# Fitting a minibinder to an acylphosphatase

How can a small protein grip a site that mixes a glycine-rich loop, charged arginines and broad tryptophan rings? Polar groups need partners to replace the water they shed, while rings favor nonpolar cover. The target is acylphosphatase from Propionibacterium sp. oral taxon 192, and the binder has 80 residues.

Target: MGEVRGVRVLVGGRVQGVGFRWSTLHRAEALGLTGWVRNLPDGHVEVLAHGEAAVIDAFVEWLREGPRWAQVRELRVYAVPHDPGLIGFTVR

Starting binder: MTREEARDLAMDIALNLEEKGLVSADDVRRAAKASPETIQRIAEYIESIIEAGPEEFESEASLEDIAAKVKEEIERDEAQ

Predicted starting complex, target first:
């Protein structure tokens, strides 16, 4: 399937300041995804990603574990419209 | 930990501290240019705090200690 899918993921737990954003950047770049990752003031990490549906599914499964210093206690996934203005993957 | 892991951890914490107002944007830029050895020392310090207890890592006091360590390591790196 070549279907493109967009997701917004909220990651909760001990996830900020533990390498999550840069690990996510490296993974997304390796998978060819576009989007971004950022820390939210409430302690969540927010990820927006667009790419091929099967690749997005694999990426979400990776986010459930994160880097080794993270403790992911919550993962919420929302479908979002494709945003063609997103180029590459960045840390915000 | 690997060099890549150390850099990921050090950069994530530096940006996190800047977002919380505990270090400056200039501190983040200087940390990004630090030697691999300095990056490793920062990352190992952070890892030691995480391993000591998750509750302590999330505390404001720990973040202040980490910020002081990052600034100290940047100064040490630049004095070489």
């Amino acid at each position: 399937m070549g279907e493109v899918r967009g997701v917004r993921v909220l990651v909760g737990g001990r996830v900020q300041g533990v390498g999550f954003r840069w690990s996510t950047l490296h993974r997304a770049e390796a998978l060819g995804l576009t989007g971004w990752v950022r820390n939210l003031p409430d302690g969540h990490v927010e990820v927006l990603a667009h790419g091929e549906a099967a690749v997005i599914d694999a990426f979400v499964e990776w986010l459930r574990e994160g880097p080794r210093w993270a403790q992911v206690r919550e993962l919420r996934v929302y479908a979002v419209p494709h945003d063609p203005g997103l180029i590459g993957f960045t840390v915000r | 930990m690997t060099r890549e892991e150390a850099r990921d951890l050090a950069m994530d914490i530096a940006l996190n501290l800047e977002e919380k107002g505990l270090v400056s944007a200039d501190d983040v830029r200087r940390a990004a240019k630090a030697s691999p050895e300095t990056i490793q020392r920062i990352a190992e310090y952070i890892e030691s705090i995480i391993e000591a207890g998750p509750e302590e890592f999330e505390s404001e006091a720990s973040l202040e200690d980490i910020a002081a360590k990052v600034k100290e390591e940047i100064e040490r790196d630049e004095a070489q």

Every structure and every shift in binding here comes from computation, not experiment. Each round makes substitutions in the baseline, the best binder so far, and is compared with it.

## Round 1

Problem: What do D8E in helix 1 and E58L in a loop achieve?

Solution: The modelled interface holds about level, so neither is kept. Glu8 preserves Asp8's contact with target Trp22 and hydrogen bond to His26, and also reaches Ser23. Leu58 meets target Gln16, where Glu58 only grazed Arg14. Losses elsewhere, including binder Asn16's hydrogen bond to target Asn39, may offset these gains.

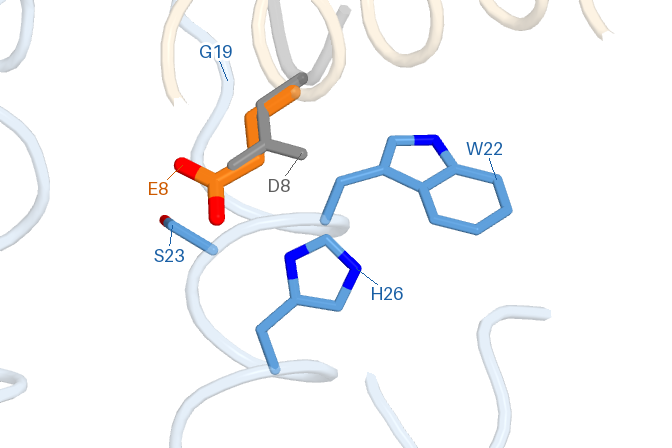
D8E beside target Trp22, Ser23 and His26, with the old side chain gray, the new one orange and target residues blue. Only one of the repeated predictions is pictured each time, with dashes for its possible hydrogen bonds; the discussion ignores those that don't recur across predictions.

## Round 2

Problem: What follows from the loop substitutions G53S and E58D?

Solution: The modelled interface improves, and both enter the baseline. Neither new residue steadily touches the target, and binder Asn16 loses its bond to target Asn39. The contacts do not explain the gain.

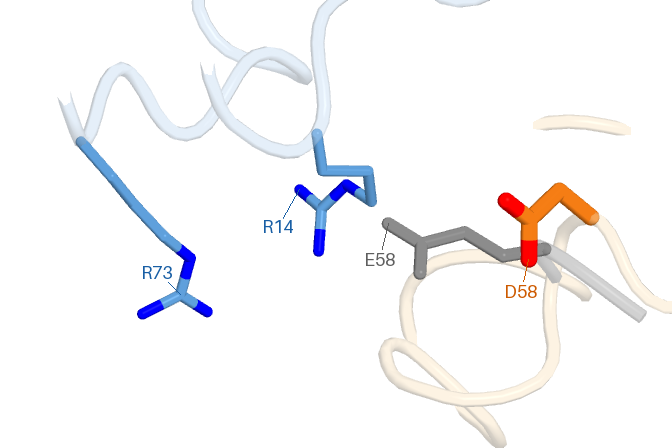
E58D with target Arg14 and Arg73.

## Round 3

Problem: Does I13M, in helix 1, make a difference?

Solution: This single substitution improves the modelled interface and is kept. Met13 rests against target Gly17, as Ile13 did. Binder Phe57 gains contact with target Arg14, while binder Asp8 loses a hydrogen bond to target Ser23. Flexible, unbranched methionine may settle more easily against the glycine's backbone.

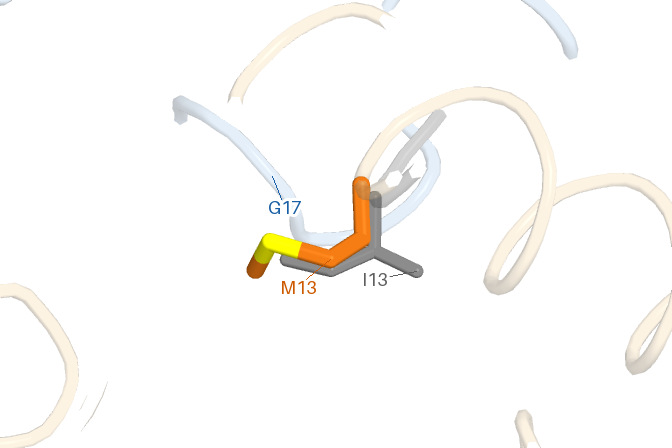
I13M next to target Gly17.

## Round 4

Problem: How does the binder fare with L9V in helix 1 and A25L in helix 2?

Solution: The modelled interface improves, so both carry forward. Leu9 touched target Val18 and Trp69; the smaller Val9 keeps only Trp69. Position 25 has no steady target contact before or after. Binder Glu47 trades its salt bridge to target Arg68 for packing against Trp69. Neither substitution can be credited alone.

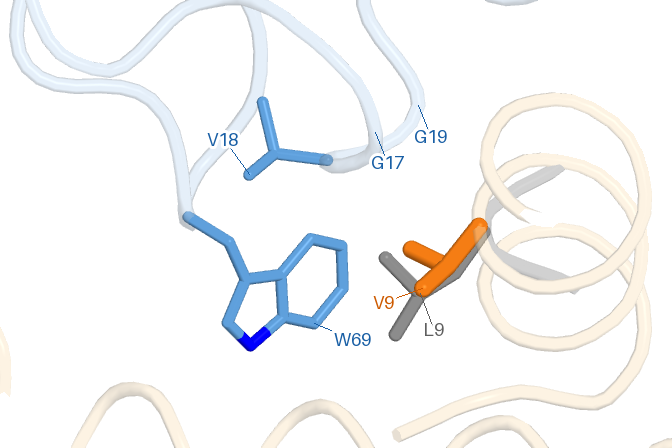
L9V near target Val18 and Trp69.

## Round 5

Problem: What happens when helix 1 takes E5R and L15A?

Solution: The modelled interface deteriorates sharply, and the baseline stands. Glu5 formed a salt bridge with target Arg68 and touched Trp69; Arg5 merely lies against Arg68, like charge beside like. Leu15 covered target Arg21 and Trp22, but Ala15 reaches only Trp22. Lost charge pairing and lost cover could both contribute.

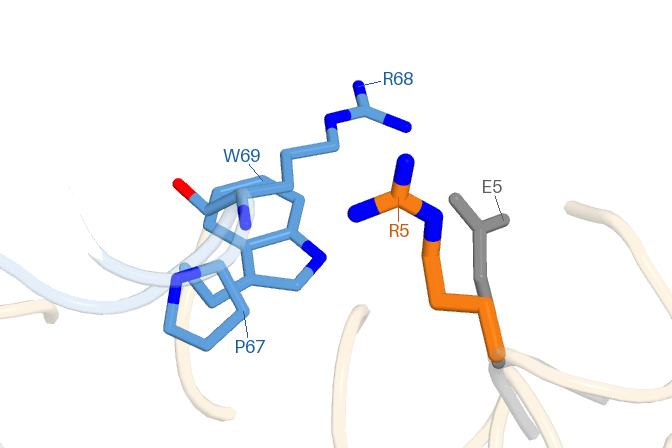
E5R with target Pro67, Arg68 and Trp69.

## Round 6

Problem: What comes of D12L in helix 1 with F57Y in a loop?

Solution: A large deterioration of the modelled interface rules the pair out, and no reliable bound arrangement emerges. In the baseline, Asp12 hydrogen-bonds to the target backbone from Gly17 through Phe20 and forms a salt bridge with Arg21. Leucine's side chain can do neither, a likely cause, although Phe57, which lay against target Arg14 and Val18, changes too.

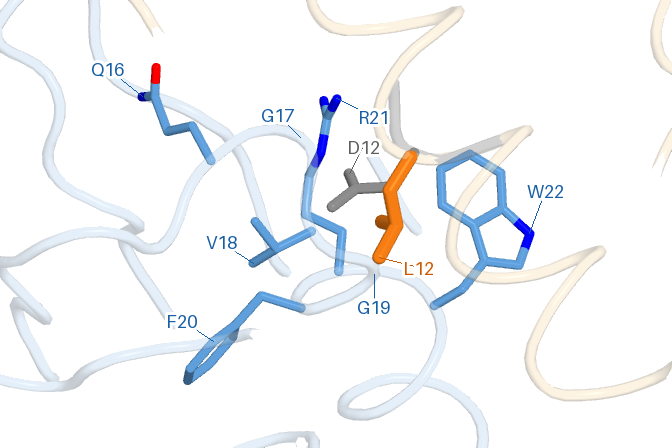
D12L overlaid on the earlier design's pose, beside target Gln16 through Trp22.

## Round 7

Problem: Where do E47R in helix 3 and F57V lead?

Solution: The modelled interface deteriorates, and both are dropped. Arg47 still touches target Trp69 but loses Glu47's hydrogen bond to it. Val57 keeps target Arg14 but, being smaller than phenylalanine, misses Val18. A new salt bridge from binder Glu55 to target Arg73 apparently cannot compensate.

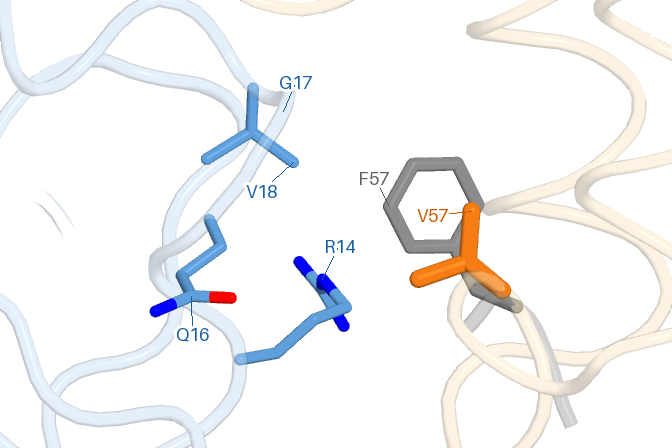
F57V with target Arg14, Gly17 and Val18.

## Round 8

Problem: What is the effect of D12T together with I46Q in helix 3?

Solution: Here the modelled interface deteriorates severely, with no trustworthy placement of the binder, so the baseline stays. Ile46 only brushed target Gly17, which points suspicion at position 12. Threonine is polar, but its hydroxyl probably cannot replace a charged carboxylate against the target's loop and Arg21.

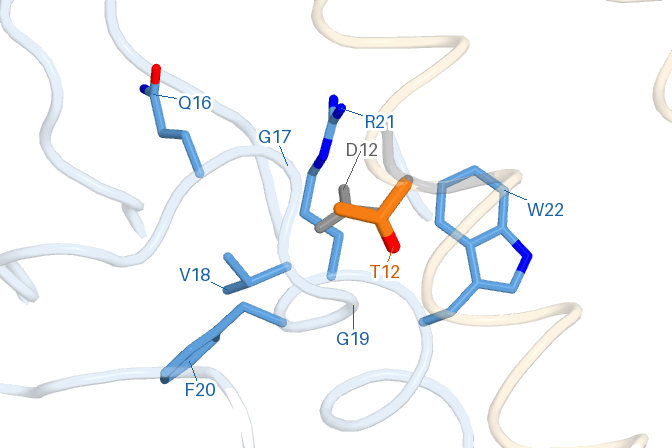
D12T superimposed on the earlier design's pose, beside target Gln16 through Trp22.

## Round 9

Problem: How does E19K in helix 1 combine with F57Y?

Solution: The pair makes the modelled interface deteriorate greatly and is discarded. Glu19's salt bridge to target Arg21 vanishes, and Lys19 just skims Asn39. Binder Leu15 and Asn16 also lose contacts. Tyr57 retains phenylalanine's contacts and adds a hydrogen bond to the backbone of target Gln16, so the charge reversal is the likelier cause.

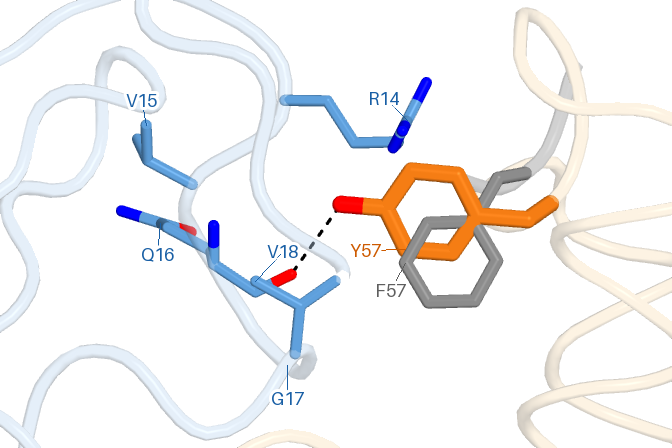
F57Y beside target Arg14, Gln16 and Val18.

## Round 10

Problem: What do two tyrosines, D12Y and E47Y, bring?

Solution: The modelled interface deteriorates steeply, no dependable complex is predicted, and neither is kept. A bulky neutral ring seems ill suited to Asp12's niche against the target backbone. Glu47, which hydrogen-bonded to target Trp69, is also replaced, so the effects cannot be separated.

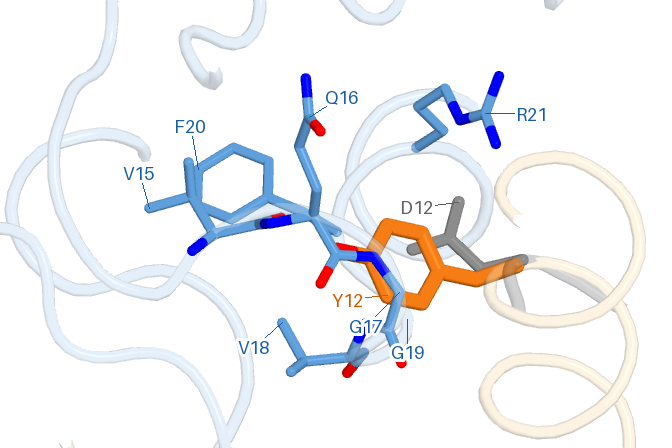
D12Y laid over the earlier design's pose, beside target Val15 through Arg21.

## Round 11

Problem: What does L15D do by itself?

Solution: With it the modelled interface deteriorates, so Leu15 stays. Asp15 hydrogen-bonds to target Trp22 but gives up leucine's packing against that ring and Arg21. Binder Asn16 and Ile50 lose contacts too. Even beside an arginine, nonpolar cover seems worth more here than another acid.

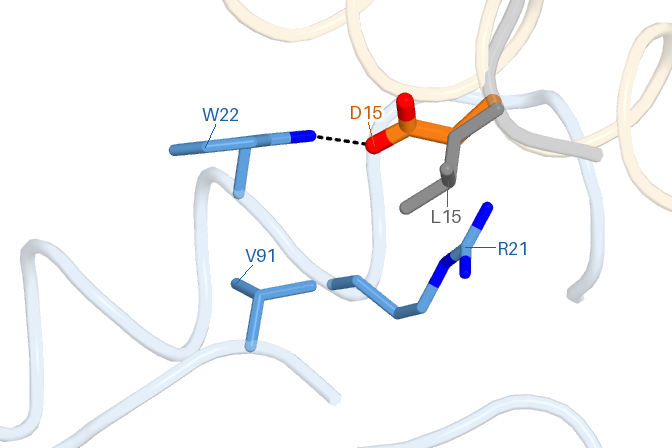
L15D with target Arg21, Trp22 and Val91.

## Round 12

Problem: How does E18A, in helix 1, affect things?

Solution: The modelled interface is essentially unchanged, and the baseline remains. Neither Glu18 nor Ala18 holds steady contact with the target, which probably explains the tolerance. Binder Glu47 regains its salt bridge to target Arg68 without evident benefit.

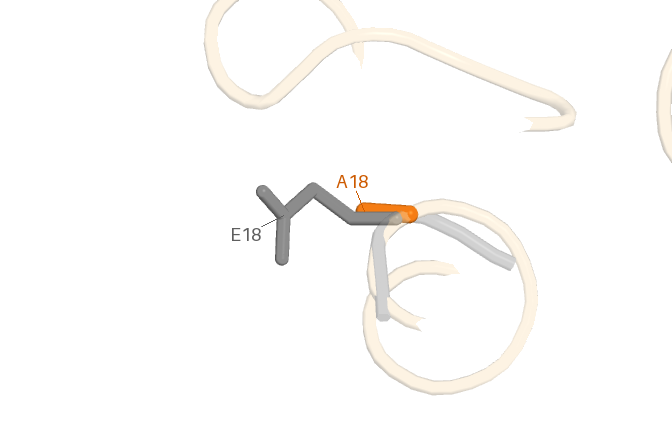
E18A, with no target residue near enough to be drawn.

## Round 13

Problem: What results from N16S in helix 1 with F57P?

Solution: Both are set aside, because the modelled interface deteriorates. Ser16 keeps the hydrogen bond to target Asn39 and adds one to Arg21, but loses Asn16's contact with Gly17. Pro57, like valine earlier, retains target Arg14 and loses Val18. Smaller side chains may leave this loop poorly covered.

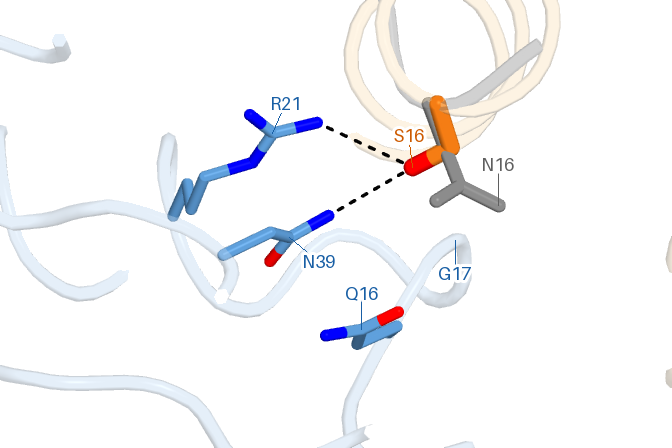
N16S among target Gly17, Arg21 and Asn39.

## Round 14

Problem: What happens with E19D, which shortens the side chain and keeps its charge?

Solution: The modelled interface deteriorates, and Glu19 is retained. Asp19 scarcely reaches target Arg21, so the salt bridge goes, as does binder Leu15's contact with that arginine. With the lysine result, this suggests that position 19 needs both negative charge and length.

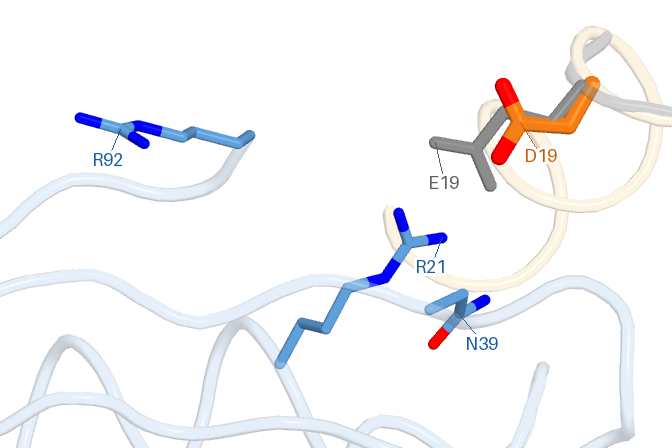
E19D with target Arg21, Asn39 and Arg92.

## Round 15

Problem: How do E4K and D12N, both in helix 1, play out?

Solution: The modelled interface deteriorates drastically, the binder's position becomes uncertain, and the pair is rejected. Glu4 hardly touched target His26, making position 12 the likelier source. Asparagine nearly matches aspartate's shape but is neutral, so charge probably matters against the target's backbone NH groups and Arg21.

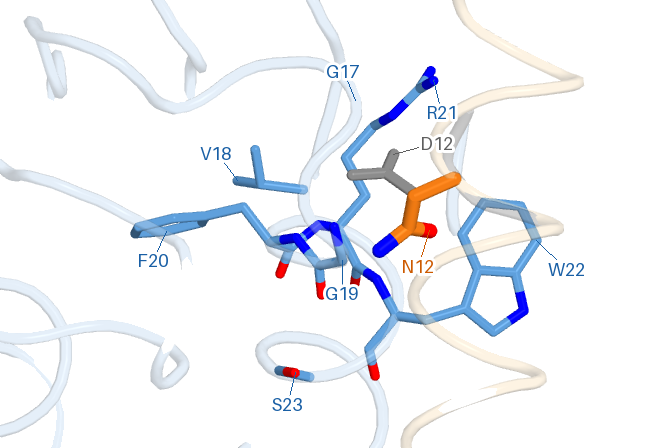
D12N placed on the earlier design's pose, beside target Gly17 through Ser23.

## Round 16

Problem: What do I46M and I50L accomplish in helix 3?

Solution: The modelled interface stays much as it was, and so does the baseline. Leu50 touches target Arg14 and Trp69 just as Ile50 did. Met46 reaches Trp69, but binder Glu5 and Glu47 lose interactions with that ring, so gains and losses may cancel.

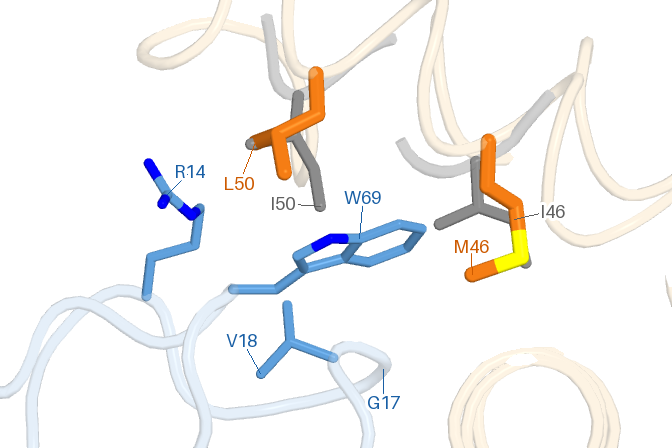
I50L and I46M near target Arg14, Val18 and Trp69.

## What this target wants

The best design comes from round 4 and carries L9V, I13M, A25L, G53S and E58D. Its modelled interface is greatly improved over the start, and the complex is confidently predicted.

Final binder: MTREEARDVAMDMALNLEEKGLVSLDDVRRAAKASPETIQRIAEYIESIIEASPEEFDSEASLEDIAAKVKEEIERDEAQ

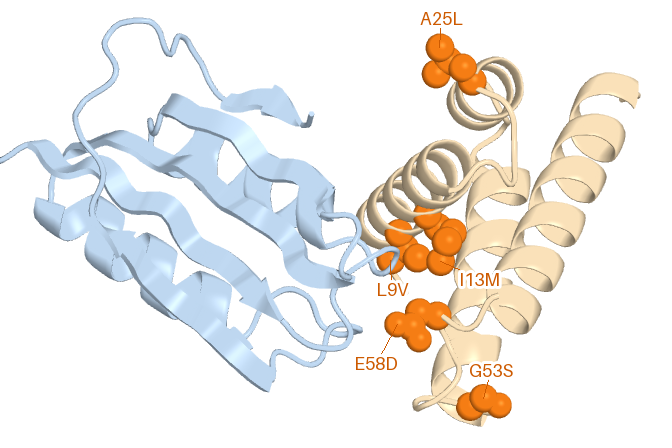
The final complex, with the target pale blue, the binder pale orange and side chains that differ from the start as orange spheres.

The predictions favor aspartate at binder position 12 above all, facing the target's Gly17 to Phe20 backbone and Arg21. Every replacement, though always paired with another substitution, left the binding arrangement uncertain. They also favor glutamate at 19, long enough to reach target Arg21, and probably glutamate at 5, opposite Arg68.

Around these charges, the favored binder supplies nonpolar cover: Leu15 over target Arg21 and Trp22, Met13 against Gly17, Val9 and Ile50 against Trp69, and Phe57 across Arg14 and Val18. Binder positions 8, 18, 46 and 50 appear to tolerate the replacements tried.

The predictions argue against neutralizing position 12, shortening 19 or putting an acid at 15. Less certainly, since these came in pairs, they disfavor positive charges at 5, 19 or 47 and small side chains at 15, 16 or 57.